# Mutating a minibinder against a bacterial 2Fe-2S ferredoxin

The target was the 2Fe-2S ferredoxin of Buchnera aphidicola subsp. Acyrthosiphon pisum, a small iron-sulfur electron carrier. The site combined an acidic helix, a pair of neighbouring phenylalanines and loops with accessible backbone groups. The binder was a helical miniprotein of 70 residues.

Target sequence: MPKVLFLPHKILLPKSIECEAQTGETILTVALRNNIKLEHACEQSCACSTCHCIIKKGFFSLSGWSEKEDDILDKAWGLQSESRLSCQAVIGKSDIEVEIPLYNLNYTVEY

Starting binder sequence: SMRRRVRALAREARTADGAEALFKEAVRRYGHSEDRSLTLRIIRKIFYPRYQRVMAAAAGGVLHDDDDHQ

Here is the predicted structure of the unmutated complex.
């Protein structure tokens, strides 16, 4: 079974957590069922970058990305070479390490 | 050109871990261009097929050093 290590996050996850996953699940699905409240404003439609995550290990073991995902990632704040949308990244055979960007949080949602 | 240099780095990958390490090296060397997002997209698109070939070779295939066509 592939494992997903979510790295510590000041707001969402004070300590790292290692989650068991199944090949074929998205990273977002694994996070949500383990009570890691990743943003997903567009409800997994690949229309926004709120589910942006950074794959610290195992990046190429995930499913390939579409041009649509690339277009959304181009606009993401804090884009890195291992950036994926967690709602689109399907878990393959290898263990992965996932960083949730701090700056992907909504700064001013009220007003 | 940058594409040619990135392809040369990708050819050095002989294992899955090596492909990932060389990908990070390519990003370090070339990922500071004027259009960073396009450059990152190009690097990812060159390395992903190399990773695929390395994985196939580890499963009993033959690892070729050519581009996407033999």
């Amino acid at each position: 079974m592939p494992k997903v290590l979510f790295l510590p996050h000041k707001i969402l996850l004070p300590k790292s957590i290692e989650c068991e996953a199944q090949t074929g699940e998205t990273i977002l699905t694994v996070a949500l069922r383990n009570n890691i409240k990743l943003e997903h404003a567009c409800e997994q439609s690949c229309a926004c970058s709120t589910c942006h995550c950074i794959i610290k290990k195992g990046f190429f073991s995930l499913s390939g990305w579409s041009e649509k995902e690339d277009d959304i990632l181009d606009k993401a704040w804090g884009l890195q070479s291992e950036s994926r949308l967690s709602c689109q990244a399907v878990i393959g055979k290898s263990d992965i390490e996932v960083e949730i960007p701090l700056y992907n949080l909504n700064y001013t949602v009220e007003y | 050109s940058m594409r040619r240099r990135v392809r040369a780095l990708a050819r050095e990958a002989r294992t899955a871990d090596g492909a990932e390490a060389l990908f990070k090296e390519a990003v370090r060397r070339y990922g500071h261009s004027e259009d960073r997002s396009l450059t990152l997209r190009i690097i990812r698109k060159i390395f992903y097929p190399r990773y695929q070939r390395v994985m196939a070779a580890a499963a009993g295939g033959v690892l070729h050093d050519d581009d996407d066509h033999q």

All structures and shifts in binding came from computation, and none from experiment. Each trial introduced mutations into the parent sequence, meaning the best binder up to that point.

1. K24D performed about the same as the parent sequence in silico and was not kept. Lys24, on the binder's second helix, had hydrogen-bonded to the backbone of target Lys56. The mutant could not be placed reliably on the target, so the aspartate's contacts were unknown, and the tie was only weak evidence that this position tolerated an acid.

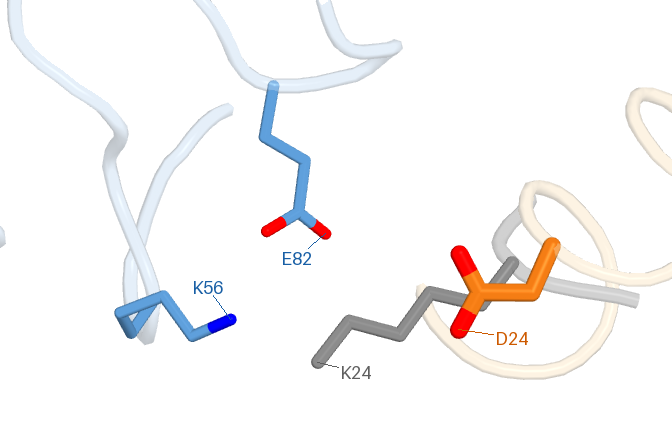
K24D beside target Lys56 and Glu82, with the old side chain in gray, the new one in orange and target residues in blue. Only one of the repeated predictions is pictured each time, with dashes for its possible hydrogen bonds; only those that persist from model to model count as bonds in the text.

2. Y48W left the binder neither more nor less likely to bind, by the model. On the binder's third helix, Tyr48 had lain against target Phe60, Gly64 and Trp65 and hydrogen-bonded to the Gly64 backbone. Tryptophan covered the same residues without that bond, and contacts from binder Phe23, Lys24 and Ser37 also dropped away. The larger ring may have offset these losses, but tyrosine stayed.

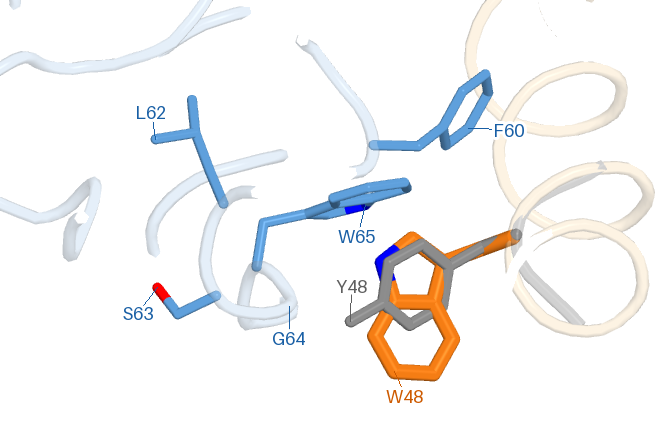
Y48W with target Phe60 and the stretch from Leu62 to Trp65.

3. With F23S, the design again ran level with the parent sequence in silico. Binder Phe23 had reached from the second helix across target Phe59, Phe60, Ser81 and Glu82, whereas serine touched only Phe60. Although other contacts also lapsed, binder Glu20 settled against target Lys57 and Gly58, and binder Arg44 bonded to the backbone of target Ser83, perhaps compensating for the missing ring. The mutation was dropped.

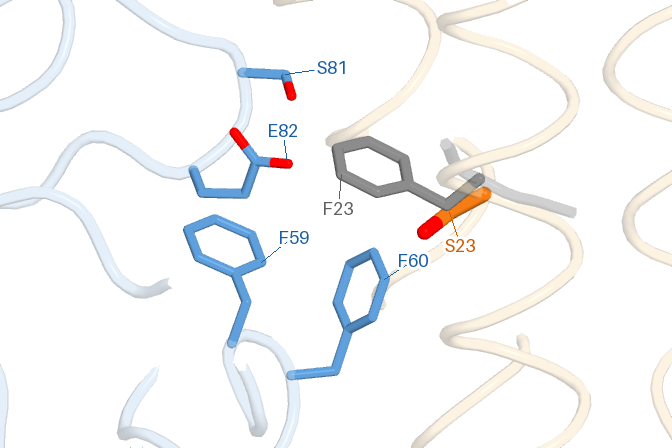
F23S with target Phe59, Phe60, Ser81 and Glu82.

4. L40H/Y51F made no appreciable difference to the modelled likelihood of binding. On the binder's third helix, Leu40 had rested against target Leu79 and Ser81, while histidine met Gln80 and Ser81 and hydrogen-bonded to the latter's backbone. Phenylalanine at binder position 51 held on to target Phe60 but lost Ser61. Among other shifts, binder Lys24 traded its bond to target Lys56 for a salt bridge with target Glu82. Gains and losses apparently cancelled, and neither mutation was kept.

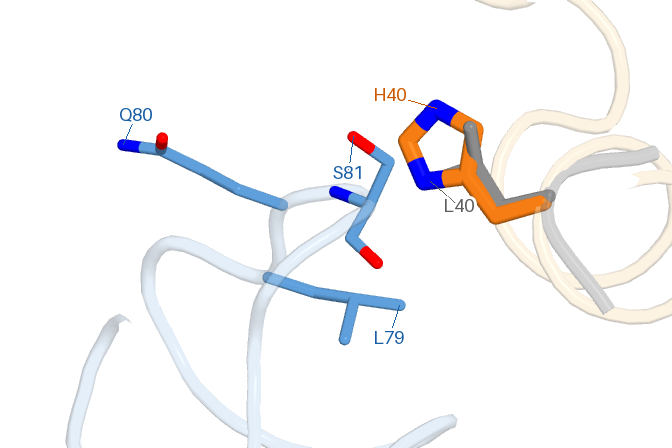
L40H with target Leu79, Gln80 and Ser81.

5. R44K slightly outperformed the parent sequence in silico and was carried forward. Arg44, on the binder's third helix, had leaned on target Phe59 and Trp65 while forming a salt bridge with Asp70. Lysine preserved the bridge and the Phe59 contact, as suited a side chain with a nonpolar stem and a charged tip. Target Trp65 now touched binder Lys45 in place of residues 44 and 48. These exchanges did not clearly explain the small gain.

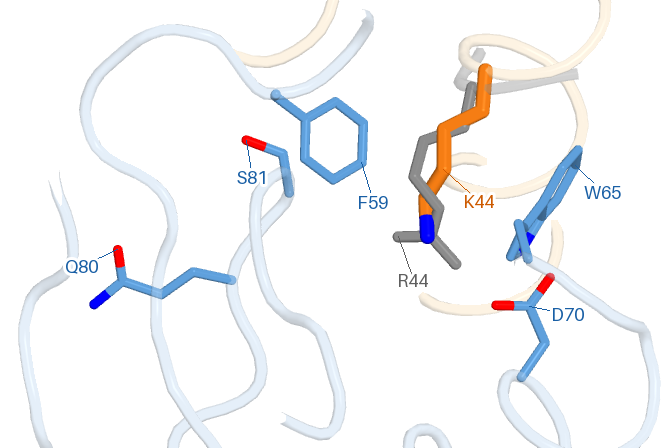
R44K among target Phe59, Trp65, Asp70, Gln80 and Ser81.

6. K24R/L40W made the binder far more likely to bind, by the model, and both mutations entered the parent sequence. Binder Arg24 kept the backbone bond to target Lys56 and also lay against target Glu82, forming a salt bridge. Binder Leu40 had by now been touching only target Ser81, whereas tryptophan spread over Leu79, Gln80 and Ser81. Nearby, binder Lys44 exchanged its bridge to target Asp70 for a bond to the Ser81 backbone. A broad indole plausibly covered this loop better than leucine, and arginine could serve several polar partners at once, but neither mutation was tested alone.

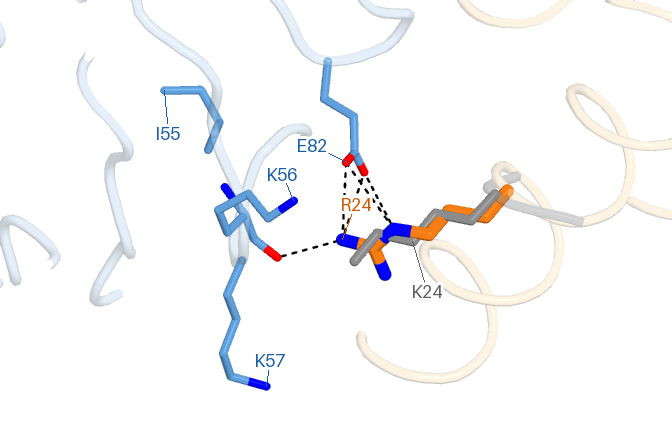
K24R with target Ile55, Lys56, Lys57 and Glu82.

7. R36V/K44W underperformed by a wide margin in silico and was discarded. Binder Arg36 had only grazed target Leu79, while binder Lys44 had contacted target Phe59 and the Ser81 backbone. The model found no dependable placement for the mutant. Removing two positive charges near an acidic surface may have hurt, or tryptophan may have been too bulky at position 44, but the trial could not separate these explanations.

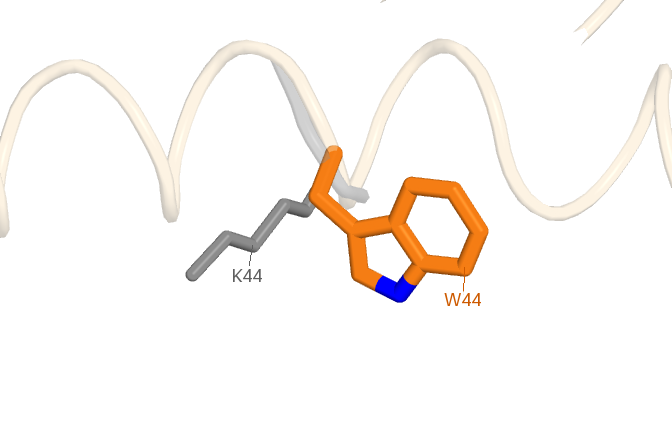
K44W, with the old binder laid onto the new pose and no target residue close enough to draw.

8. By the model, E20Y/R24E/R41N/K44L was much less likely to bind, so the parent sequence stood. Binder Glu20 had touched target Lys57 and bonded to the Gly58 backbone. Binder Arg24 had paired with target Glu82, and binder Arg41 with Glu67, Asp70, Asp71 and Asp74 on the target's acidic helix. All were replaced, along with the lysine beside target Phe59, and no trustworthy complex emerged. Lost charge complementarity was a reasonable inference, though no single mutation could be blamed.

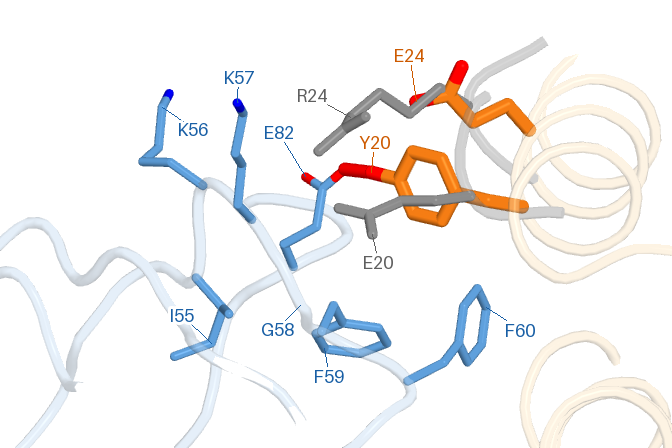
E20Y and R24E with target Ile55 through Phe60 and Glu82.

9. V27S narrowly outperformed the parent sequence in silico and was adopted. Val27, on the binder's second helix, had sat against target Ser81, which the smaller serine hardly reached. Binder Phe23 regained target Phe59, and binder Lys44 returned from the backbone of target Ser81 to its salt bridge with Asp70. The small benefit may therefore have come from a resettling of the neighbours.

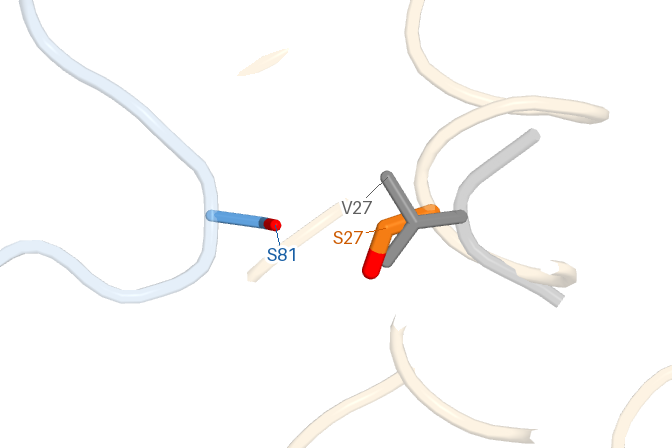
V27S beside target Ser81.

10. T15S neither outperformed nor underperformed in silico, and the parent sequence was unchanged. The position lay in a binder loop where neither threonine nor serine made lasting contact with the target, consistent with a neutral result for so conservative a swap.

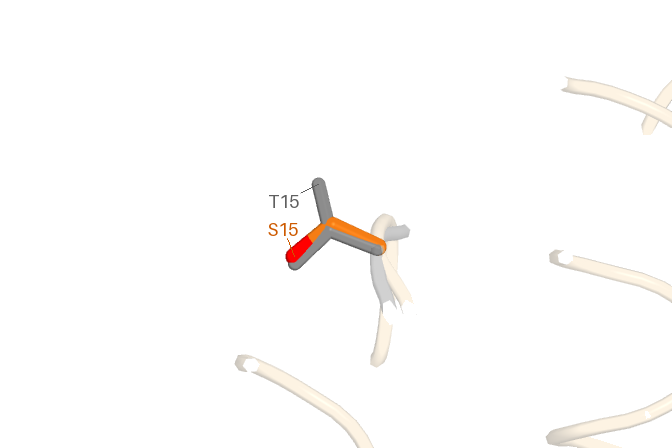
T15S, with no target residue near enough to be shown.

11. S1Q was about as likely to bind as the parent sequence, by the model, and was set aside. Neither side chain at the binder's amino terminus engaged the target consistently. Binder Arg24 came close to the similarly charged target Lys56, at no evident cost.

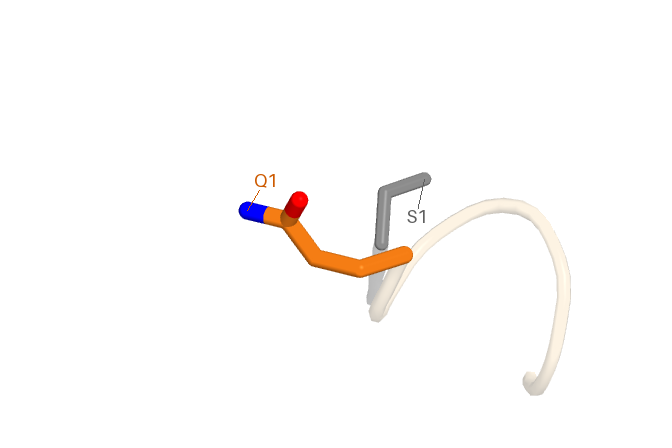
S1Q, with no target residue within drawing distance.

12. T15S/S27V/P49E/H64D outperformed the parent sequence in silico and replaced it. The restored binder Val27 again rested on target Ser81, while loop positions 15 and 64 and third-helix position 49 had no persistent target contact before or after. Binder Tyr48 gained packing against target Gly64 and Trp65, but binder Arg41 and Lys45 lost their bridges to target Glu67, and binder Phe23 left target Phe59. The contacts did not readily explain the gain. T15S alone had been neutral and S27V undid a slight improvement, so an indirect effect of the new acids, or of the combination, was possible.

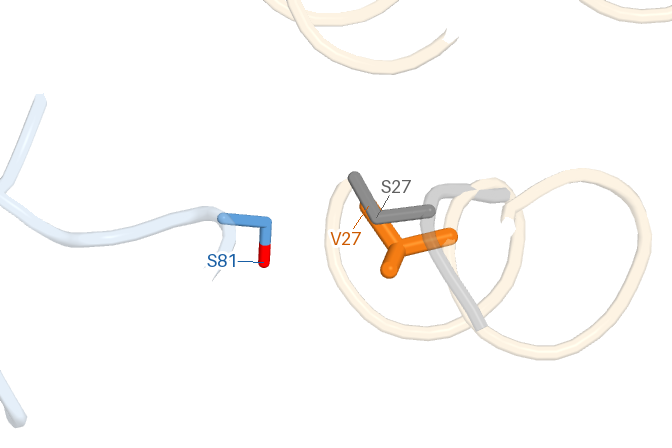
S27V beside target Ser81.

13. E12R left performance in silico essentially unchanged and was not retained. On the binder's first helix, neither glutamate nor arginine held a contact with the target, though binder Tyr48 eased away from target Gly64. Added positive charge seemed to offer little at a position with no acidic partner.

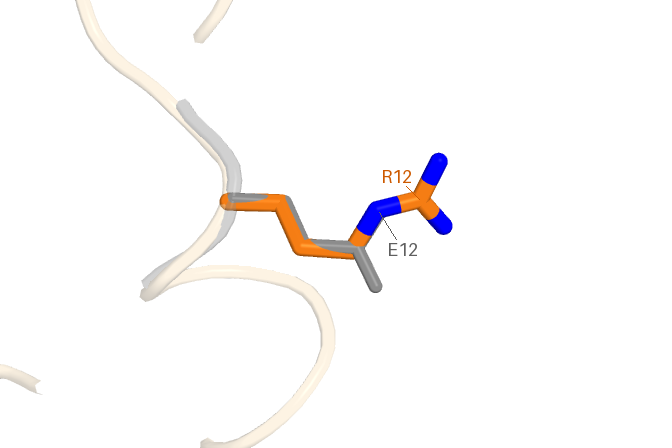
E12R, with no target residue close enough to appear.

14. R41H/F47V underperformed heavily in silico and was rejected. Binder Arg41 had formed salt bridges with target Asp71 and Asp74 and bonded to the Asp70 backbone. Histidine, shorter and mostly uncharged, hydrogen-bonded to target Glu67 and Asp70 but made no salt bridge. Further along the third helix, valine at binder position 47 still touched target Phe60, though with a smaller side chain, and binder Tyr51 lost target Ser61. The missing ion pairs seemed the likelier cause, but removing the aromatic ring could also have contributed.

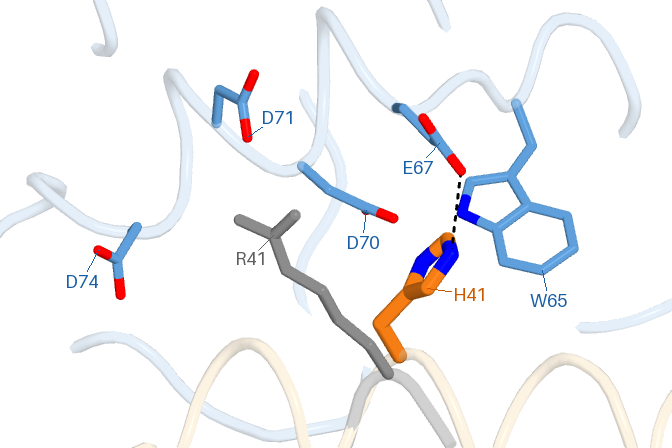
R41H with target Trp65, Glu67, Asp70, Asp71 and Asp74.

The best design came from trial 12 and differed from the start by T15S/K24R/L40W/R44K/P49E/H64D. By the model, it was far more likely to bind than the starting binder, and its interface was predicted with confidence.

Final binder sequence: SMRRRVRALAREARSADGAEALFREAVRRYGHSEDRSLTWRIIKKIFYERYQRVMAAAAGGVLDDDDDHQ

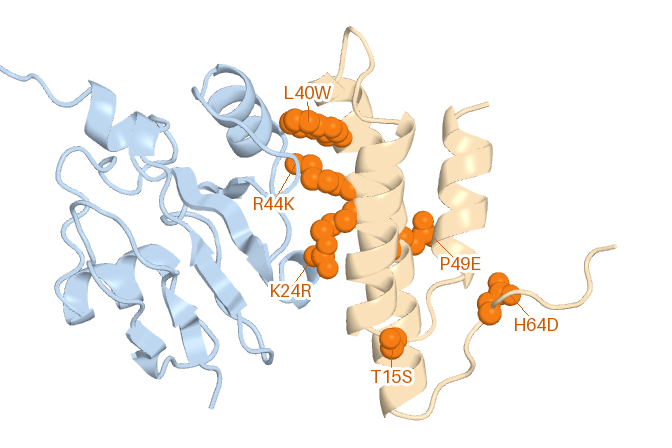
The final complex, with the target in pale blue, the binder in pale orange and side chains that differ from the start as orange spheres.

Overall, the predictions favored a binder whose third helix offered long, positive side chains to the target's acidic helix: Arg41 for target Asp71 and Asp74, and Lys44, slightly ahead of arginine, for target Asp70. Aromatic residues flanked these charges. Binder Trp40 covered the target loop from Leu79 to Ser81, and binder Phe47, Tyr48 and Tyr51 gathered around target Phe60, with other aromatics apparently tolerated at 48 and 51.

On the second helix, binder Glu20 bonded to the backbone of target Gly58 and Phe59, while binder Phe23 and Val27 lay against target Ser81, although either position accepted serine. Arg24 shared the largest predicted gain with Trp40, which argued for keeping the pair even though the arginine was not among the final model's contacts. Single mutations away from the interface changed little. The predictions most strongly disfavored designs that gave up the positive charge at binder position 41 or 44, with the caveat that other mutations always accompanied that loss.